User: The target is ferrous iron transport protein A from Zhihengliuella: MGEEQTNEGTPPGDVEWIVTVEEKYRAQIGDVTAALESAGLRVDRVLKTLGIVCGSAGGDCRVAFASIEGVASVDAERSIRIAPPDSDVQ

The starting nanobody, numbered sequentially along its chain, is: QVQLVESGGGLVQAGGSLRLSCAASGSISIIIGMGWYRQAPGKQRDFLAVILLNGLTSYADSVKGRFTISRDNAKNTAYLQMNSLKVEDTAVYYCAADVLSPTGADYWGQGTQVTVSS

Predicted complex (target, then binder):
């Protein structure tokens, strides 16, 4: 076992992403979800009422997901952080 | 099944603060997420904030730094602290939720009016 790629193939290296869909694209959340999947998001759950797509992907995917038509915001779900830069809650 | 009731709305002067509450009741399984939206007359409903069961939050850019969402899982209640209110924040504010159970049912509150006067 000399290879380090297994860190990428097992969830320890993955980030849980929360993607918020623009209101005008809510009815097309299926299309937004498909685009996110094509960009590498392994979708776990679609929260249709809230307009949110949850899933996992590598930690470098923020820009790719944020570039997708119909995405309003992209946030990471992490277990350990000093402080989230986009939140005043700690 | 699940009923959402908003409270805490009202009239406030620009620059002021309000705290909205959204209490969930009924046959509640796990509430995966709770969120806040608003709709001004003649406009589409706008996303404001969401909080997930694990505490992760997301905010619309228009309210970042002014609004804070939180939840009390023991009470199945979400809160929206709104600071530095502006006249353009005037709207009906709605709570929404997604639950774990298999339904496709939408869970929305009736809405609470927030009016910001200059």
């Amino acid at each position: 076992m000399g290879e380090e790629q297994t860190n990428e193939g097992t969830p320890p290296g993955d980030v849980e992403w929360i993607v918020t869909v623009e209101e005008k694209y809510r009815a097309q959340i299926g299309d937004v979800t498909a685009a996110l999947e094509s960009a590498g998001l392994r979708v776990d759950r679609v929260l249709k009422t809230l307009g949110i797509v949850c899933g996992s992907a590598g930690g470098d995917c923020r820009v790719a997901f944020a570039s997708i038509e119909g995405v309003a915001s992209v946030d990471a779900e992490r277990s350990i952080r000093i402080a989230p830069p986009d939140s005043d809650v700690q | 099944q699940v009923q959402l009731v908003e409270s805490g709305g009202g009239l406030v002067q620009a620059g002021g603060s309000l705290r909205l509450s959204c209490a969930a009741s009924g046959s509640i399984s796990i509430i995966i997420g709770m969120g806040w939206y608003r709709q001004a007359p003649g406009k589409q409903r706008d996303f404001l904030a969401v909080i997930l069961l694990n505490g992760l939050t997301s905010y619309a850019d228009s309210v970042k730094g002014r609004f804070t969402i939180s939840r009390d899982n023991a009470k199945n209640t979400a809160y929206l602290q709104m600071n530095s209110l502006k006249v353009e924040d005037t709207a009906v504010y709605y709570c929404a939720a997604d639950v774990l159970s298999p339904t496709g049912a939408d869970y929305w509150g009736q809405g609470t009016q927030v009016t910001v006067s200059s």

Reply: All structures and binding effects discussed here are computed predictions, not experimental measurements.

User: What happens when the nanobody has I to L at position 32 and S to V at position 58?

Reply: The modelled interface improves, making this the best design so far. In CDR1, L32 rests against target R45 and L47, as isoleucine did. In CDR2, V58 gives up serine's hydrogen bonds to target T20, S73 and D75 and only grazes them, while binder R45 gains packing against target E23. Those hydrogen bonds seem dispensable, but neither change can be credited alone.

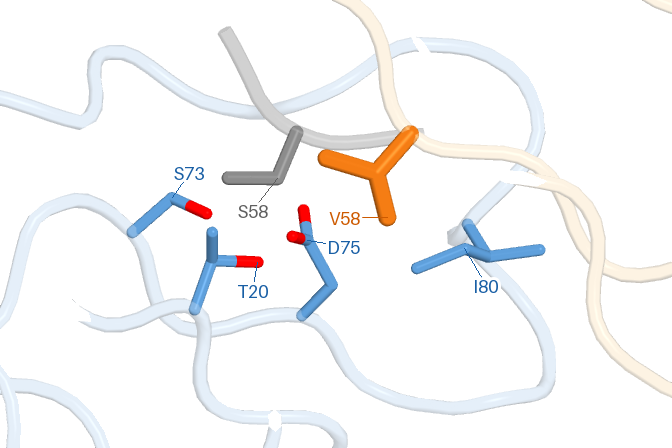
S to V at position 58 near target T20, S73 and D75, with the old side chain gray, the new one orange and target residues blue. Here and below, any dashes link polar atoms that lie close in one sampled model; only those that persist from model to model count as bonds in the text.

User: What about G to F at position 33, L to M at 52 and D to V at 98?

Reply: Predicted binding is greatly reduced. No reliable pose emerges, so only the old contacts offer clues. Binder D98, in CDR3, hydrogen-bonds to the backbone of the target's K48, T49 and L50 loop, which a valine side chain cannot do. Phenylalanine may also crowd target L50, and methionine may fit target I18 less well than leucine.

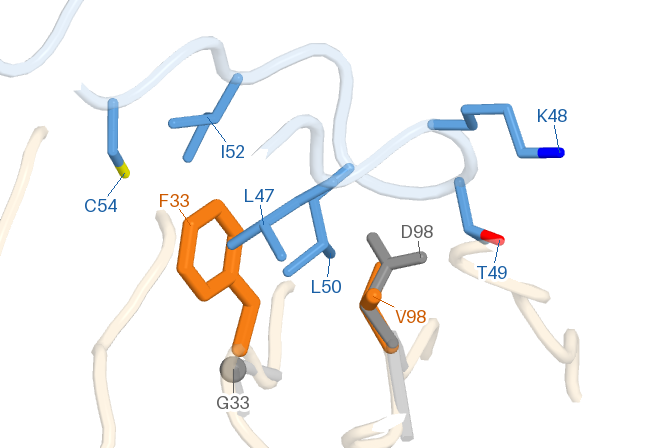
D to V at 98 and G to F at 33, overlaid on the earlier pose near target L47 to L50.

User: And Y to I at position 59 with A to V at 96?

Reply: This candidate is a poorer predicted binder. Position 59 has no lasting target contact with either side chain. V96 packs against target T49 and L50, which alanine only brushed, and binder Y37 and D106 also gain packing. The added contacts do not explain the decline.

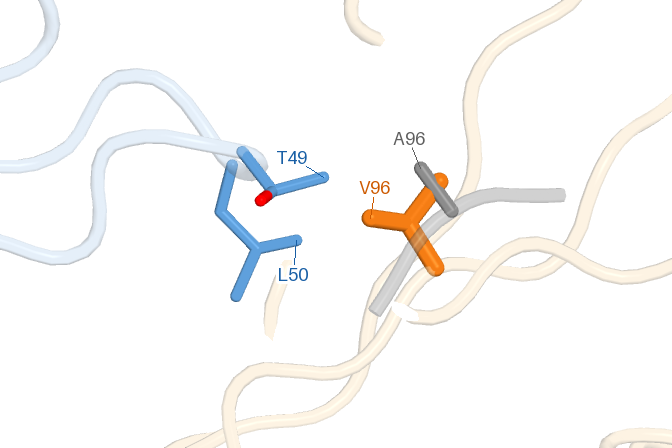
A to V at 96 beside target T49 and L50.

User: How does a candidate fare with L to R at position 32, G to P at 33 and L to Q at 56?

Reply: Computed binding goes down sharply, and the model cannot place the nanobody with confidence. Binder L32 lay against target R45 and L47, so arginine might bring two positive charges together. Proline could distort CDR1, and glutamine replaces a leucine that leaned on target E77. Any of these could contribute.

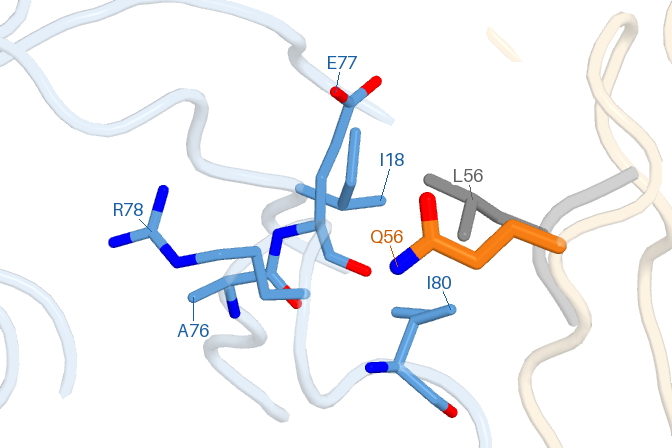
L to Q at 56, overlaid on the earlier pose near target I18, A76 and E77.

User: What follows from N to Y at position 54 and A to Y at 96?

Reply: The candidate is expected to be a much weaker binder, with no dependable pose. Binder N54 only skimmed target E77, and A96 lay just within reach of target T49 and L50. Two large rings may need more room than these sites offer.

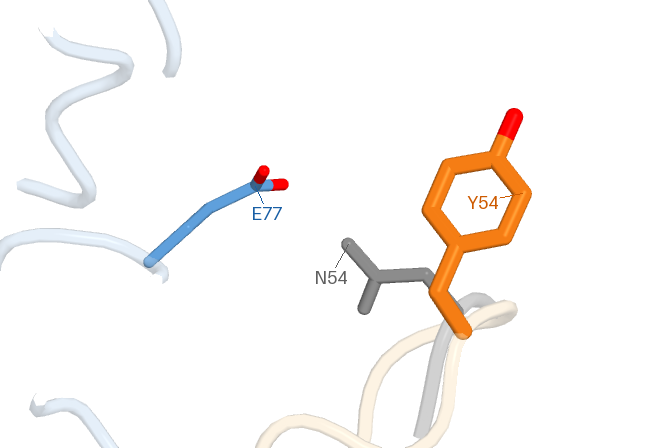
N to Y at 54, overlaid on the earlier pose near target E77.

User: Suppose the changes are L to I at position 56, Y to D at 59 and D to N at 98.

Reply: The modelled interface deteriorates severely, leaving no trustworthy pose. Binder L56 packed against target E77, while Y59 had no steady contact. Asparagine resembles D98 in size but swaps an acceptor oxygen for a donor group and loses the charge. That could upset the hydrogen bonds to the target loop, though the other changes may matter too.

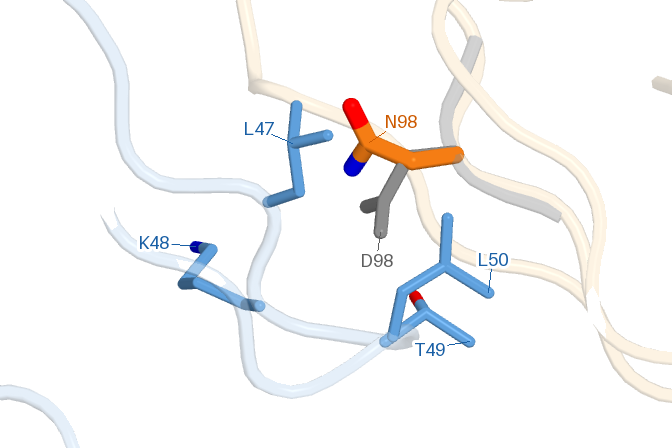
D to N at 98, overlaid on the earlier pose near target L47 to L50.

User: What do G to V at position 33, T to L at 57 and D to Q at 106 do?

Reply: Predicted binding is heavily reduced, and the pose is uncertain. Binder D106 hydrogen-bonded to target T49, a link that longer, neutral glutamine may not keep. T57 made no regular contact. Every replacement of G33 so far accompanies a lost pose, suggesting little room near target L50, although none comes alone.

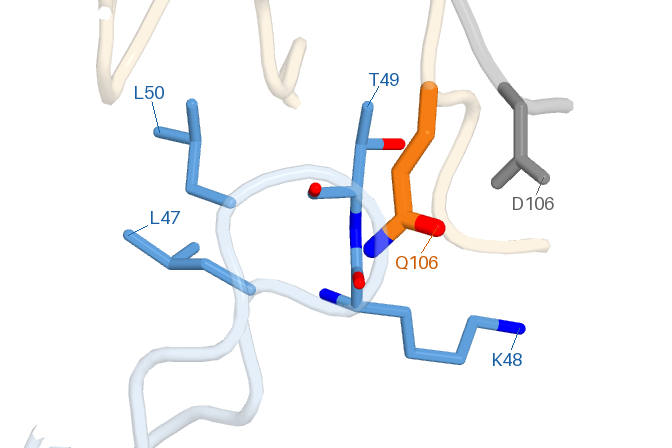
D to Q at 106, overlaid on the earlier pose near target K48 and T49.

User: How about G to P at position 35, V to E at 50 and L to Y at 100?

Reply: This is a far poorer predicted binder, without a credible pose. Binder V50 sat against target L50 and I52, a hydrophobic patch where burying glutamate would probably be costly. Proline at 35, close to target L50, could disturb the nanobody's strand. Binder L100 had only glancing contact with target R45.

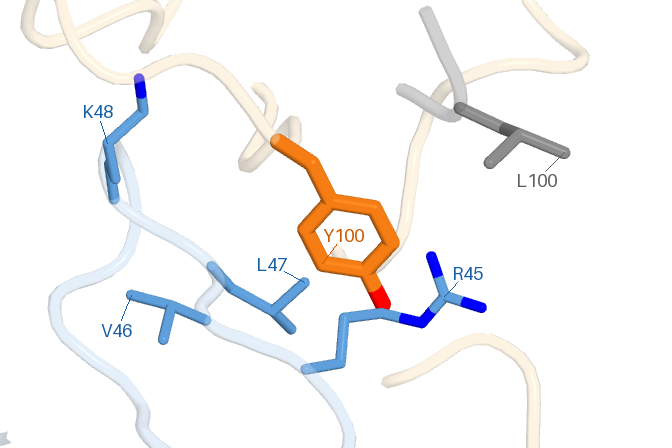
L to Y at 100, overlaid on the earlier pose near target R45 to K48.

User: What is the effect of V to F at position 50, N to R at 54 and V to F at 58?

Reply: Computed binding goes down, and no pose is well supported. The phenylalanines replace compact valines, one against target L50 and I52, the other near target T20, S73 and D75, so crowding is plausible. Arginine could in principle pair with target E77, but nothing here shows that it does.

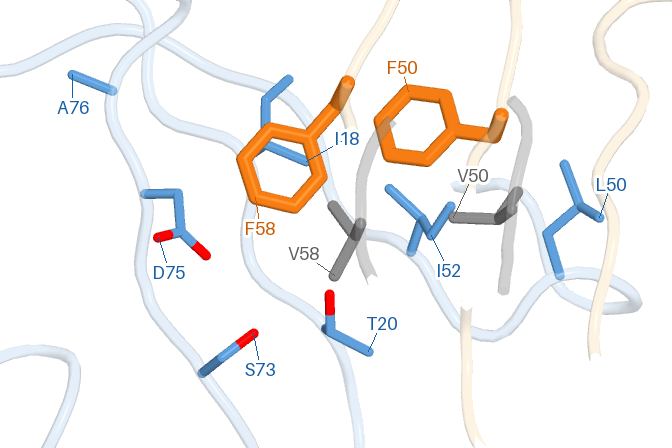
V to F at both 50 and 58, near target I18, T20, L50, I52 and D75.

User: And L to S at position 56, L to W at 100 and P to D at 102?

Reply: Predicted binding is greatly improved, and this becomes the best design so far. Binder S56 keeps leucine's packing against target E77 and adds a hydrogen bond, a natural match of hydroxyl and carboxylate. W100 loses the faint contact with target R45, and position 102 has no steady partner before or after. Serine offers the most visible explanation, but the gain belongs to all three together.

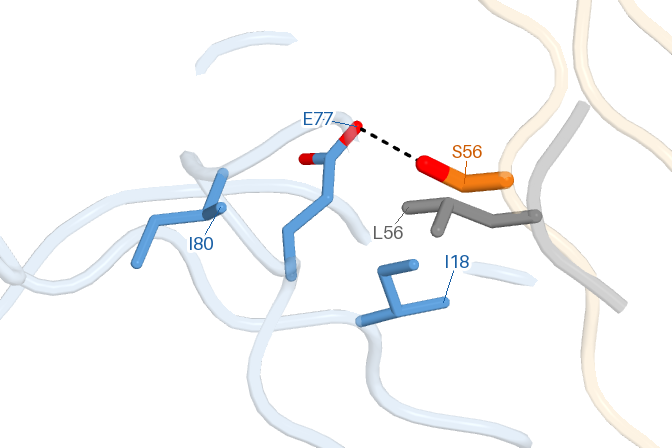
L to S at 56 near target I18, E77 and I80.

User: What comes of S to K at position 56 with D to Q at 106?

Reply: The modelled interface deteriorates markedly, with no reliable pose. The changes replace two short hydrogen-bonding side chains, binder S56 at target E77 and binder D106 at target T49. Lysine's charge complements glutamate, but its length may not suit the site, and glutamine at 106 also features in an earlier lost pose.

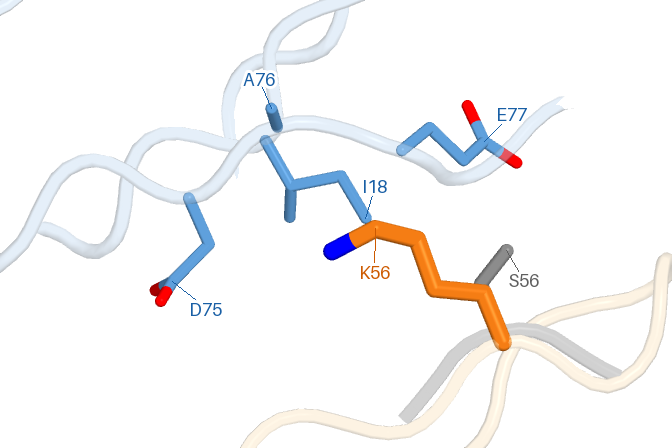
S to K at 56, overlaid on the earlier pose near target D75 and E77.

User: Consider L to S at position 32, D to G at 98 and Y to L at 107.

Reply: The result is expected to be a far weaker binder, and its placement is unresolved. Glycine removes the side chain through which binder D98 engaged target L47 to L50, while serine offers less surface than leucine to target R45 and L47. Binder Y107 hardly reached target T49. Weakening two contacts around L47 at once is a plausible cause.

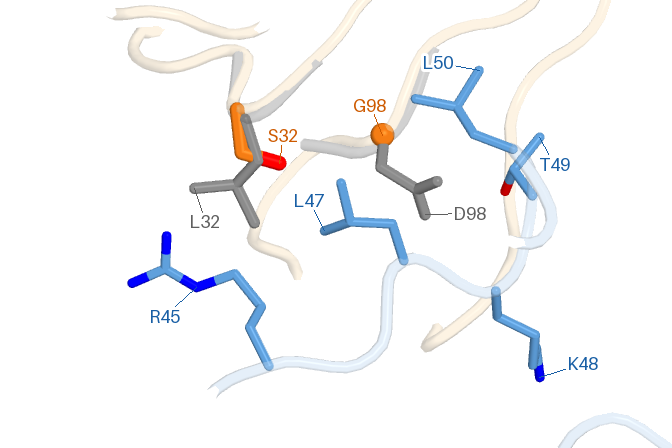
D to G at 98 and L to S at 32, overlaid on the earlier pose near target R45 and L47 to L50.

User: What about D to V at position 98 together with D to E at 106?

Reply: Predicted binding is reduced, and the pose shifts. V98 still packs against target L47 and L50 but loses aspartate's hydrogen bonds. E106 keeps the bond to target T49 and reaches the backbone of K48 and T49, perhaps compensating in part. Binder Y37 leaves target L50 for the T49 backbone, and binder L32 moves off target L47 and onto I18.

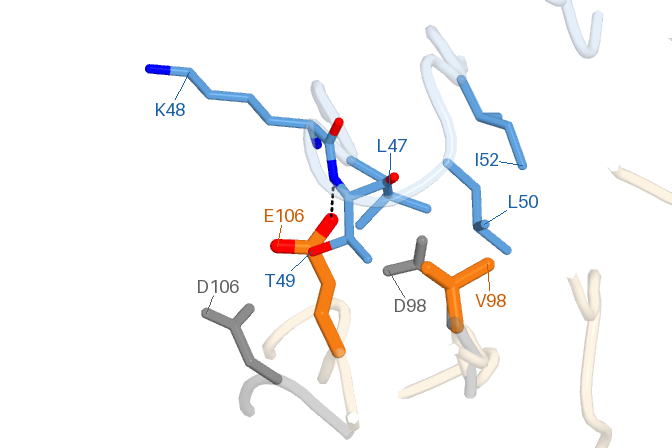
D to V at 98 and D to E at 106 near target L47 to L50, with the old binder overlaid on the new pose.

User: How do V to F at position 99, W to E at 100 and A to Y at 105 play out?

Reply: Computed binding goes up, giving a new best design so far. Positions 99 and 100 have no steady target contact before or after, and Y105 only brushes target T49, as alanine did, so their own contacts do not explain the gain. The effect may be indirect, through the shape of CDR3. In this model, binder D102 forms a salt bridge with target K48, and binder N54 hydrogen-bonds to target E77.

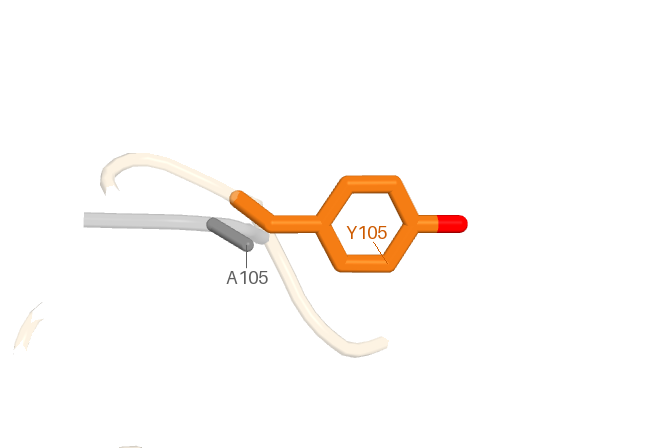
A to Y at 105, with no target residue close enough to be drawn.

User: What happens with V to Y at position 50, N to Y at 54 and V to L at 58?

Reply: The candidate is a poorer predicted binder. Y50 reaches target I18 and hydrogen-bonds to target T20, keeping I52 but leaving L50. Y54 loses the hydrogen bond to target E77, and L58 loses valine's packing on target I18 and D75. Binder S56, D98 and D106 each lose a contact too, suggesting that the larger side chains disturb the wider fit.

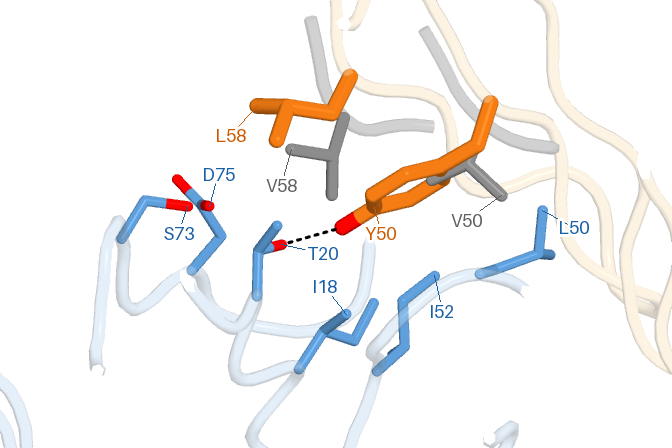
V to Y at 50 and V to L at 58, near target I18, T20, L50, I52 and D75.

User: And V to L at position 50, D to Q at 98 and D to Q at 102?

Reply: The modelled interface deteriorates substantially. Leucine at binder position 50 keeps target I52 but loses target L50. Q98 still bonds to the loop backbone, at target K48 and T49, but no longer to L50 or the T49 side chain. Neutral Q102 loses the salt bridge with target K48. Binder Y37 and W108 also stop packing on target L50 and T49 respectively, so the whole grip on this loop appears looser.

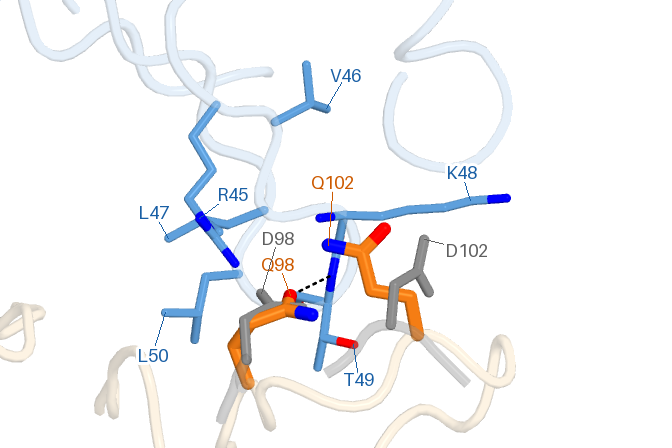
D to Q at both 98 and 102, near target R45 to L50.

User: Which design is best overall?

Reply: The one carrying L32, S56, V58, F99, E100, D102 and Y105. It is a far better predicted binder than the start, with a confidently modelled interface. Its sequence is: QVQLVESGGGLVQAGGSLRLSCAASGSISIILGMGWYRQAPGKQRDFLAVILLNGSTVYADSVKGRFTISRDNAKNTAYLQMNSLKVEDTAVYYCAADFESDTGYDYWGQGTQVTVSS

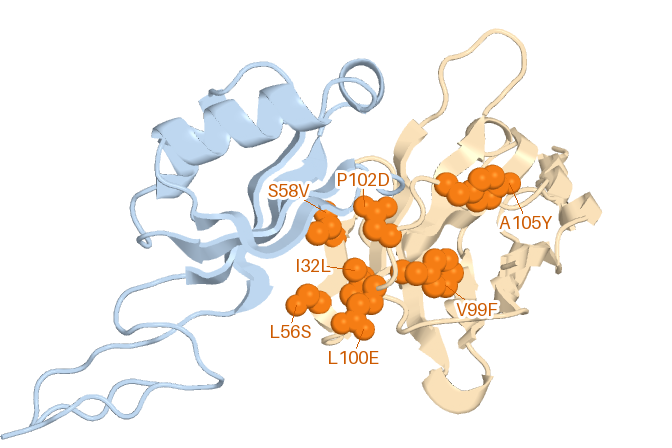
The final complex, with the target pale blue, the binder pale orange and side chains that differ from the start as orange spheres.

User: What does this target want from a binder?

Reply: The predictions favor a close grip on target L47 to L50. Short acidic binder side chains suit it: D98 for the loop backbone, D106 for T49 and D102 for K48. Binder Y37 and W108 add aromatic packing on target L50 and T49.

Around that loop, they favor modest hydrophobic side chains: binder L32 against target R45 and L47, V50 against target L50 and I52, and L52 and V58 against target I18. Small polar residues at binder positions 54 and 56 suit target E77, and binder R45 pairs with target E23.

The predictions argue against replacing D98 or D106, adding bulk at binder positions 33, 54 or 96, putting proline at 33 or 35, and enlarging or charging position 50. Since every candidate combines changes, these preferences are inferences rather than isolated effects.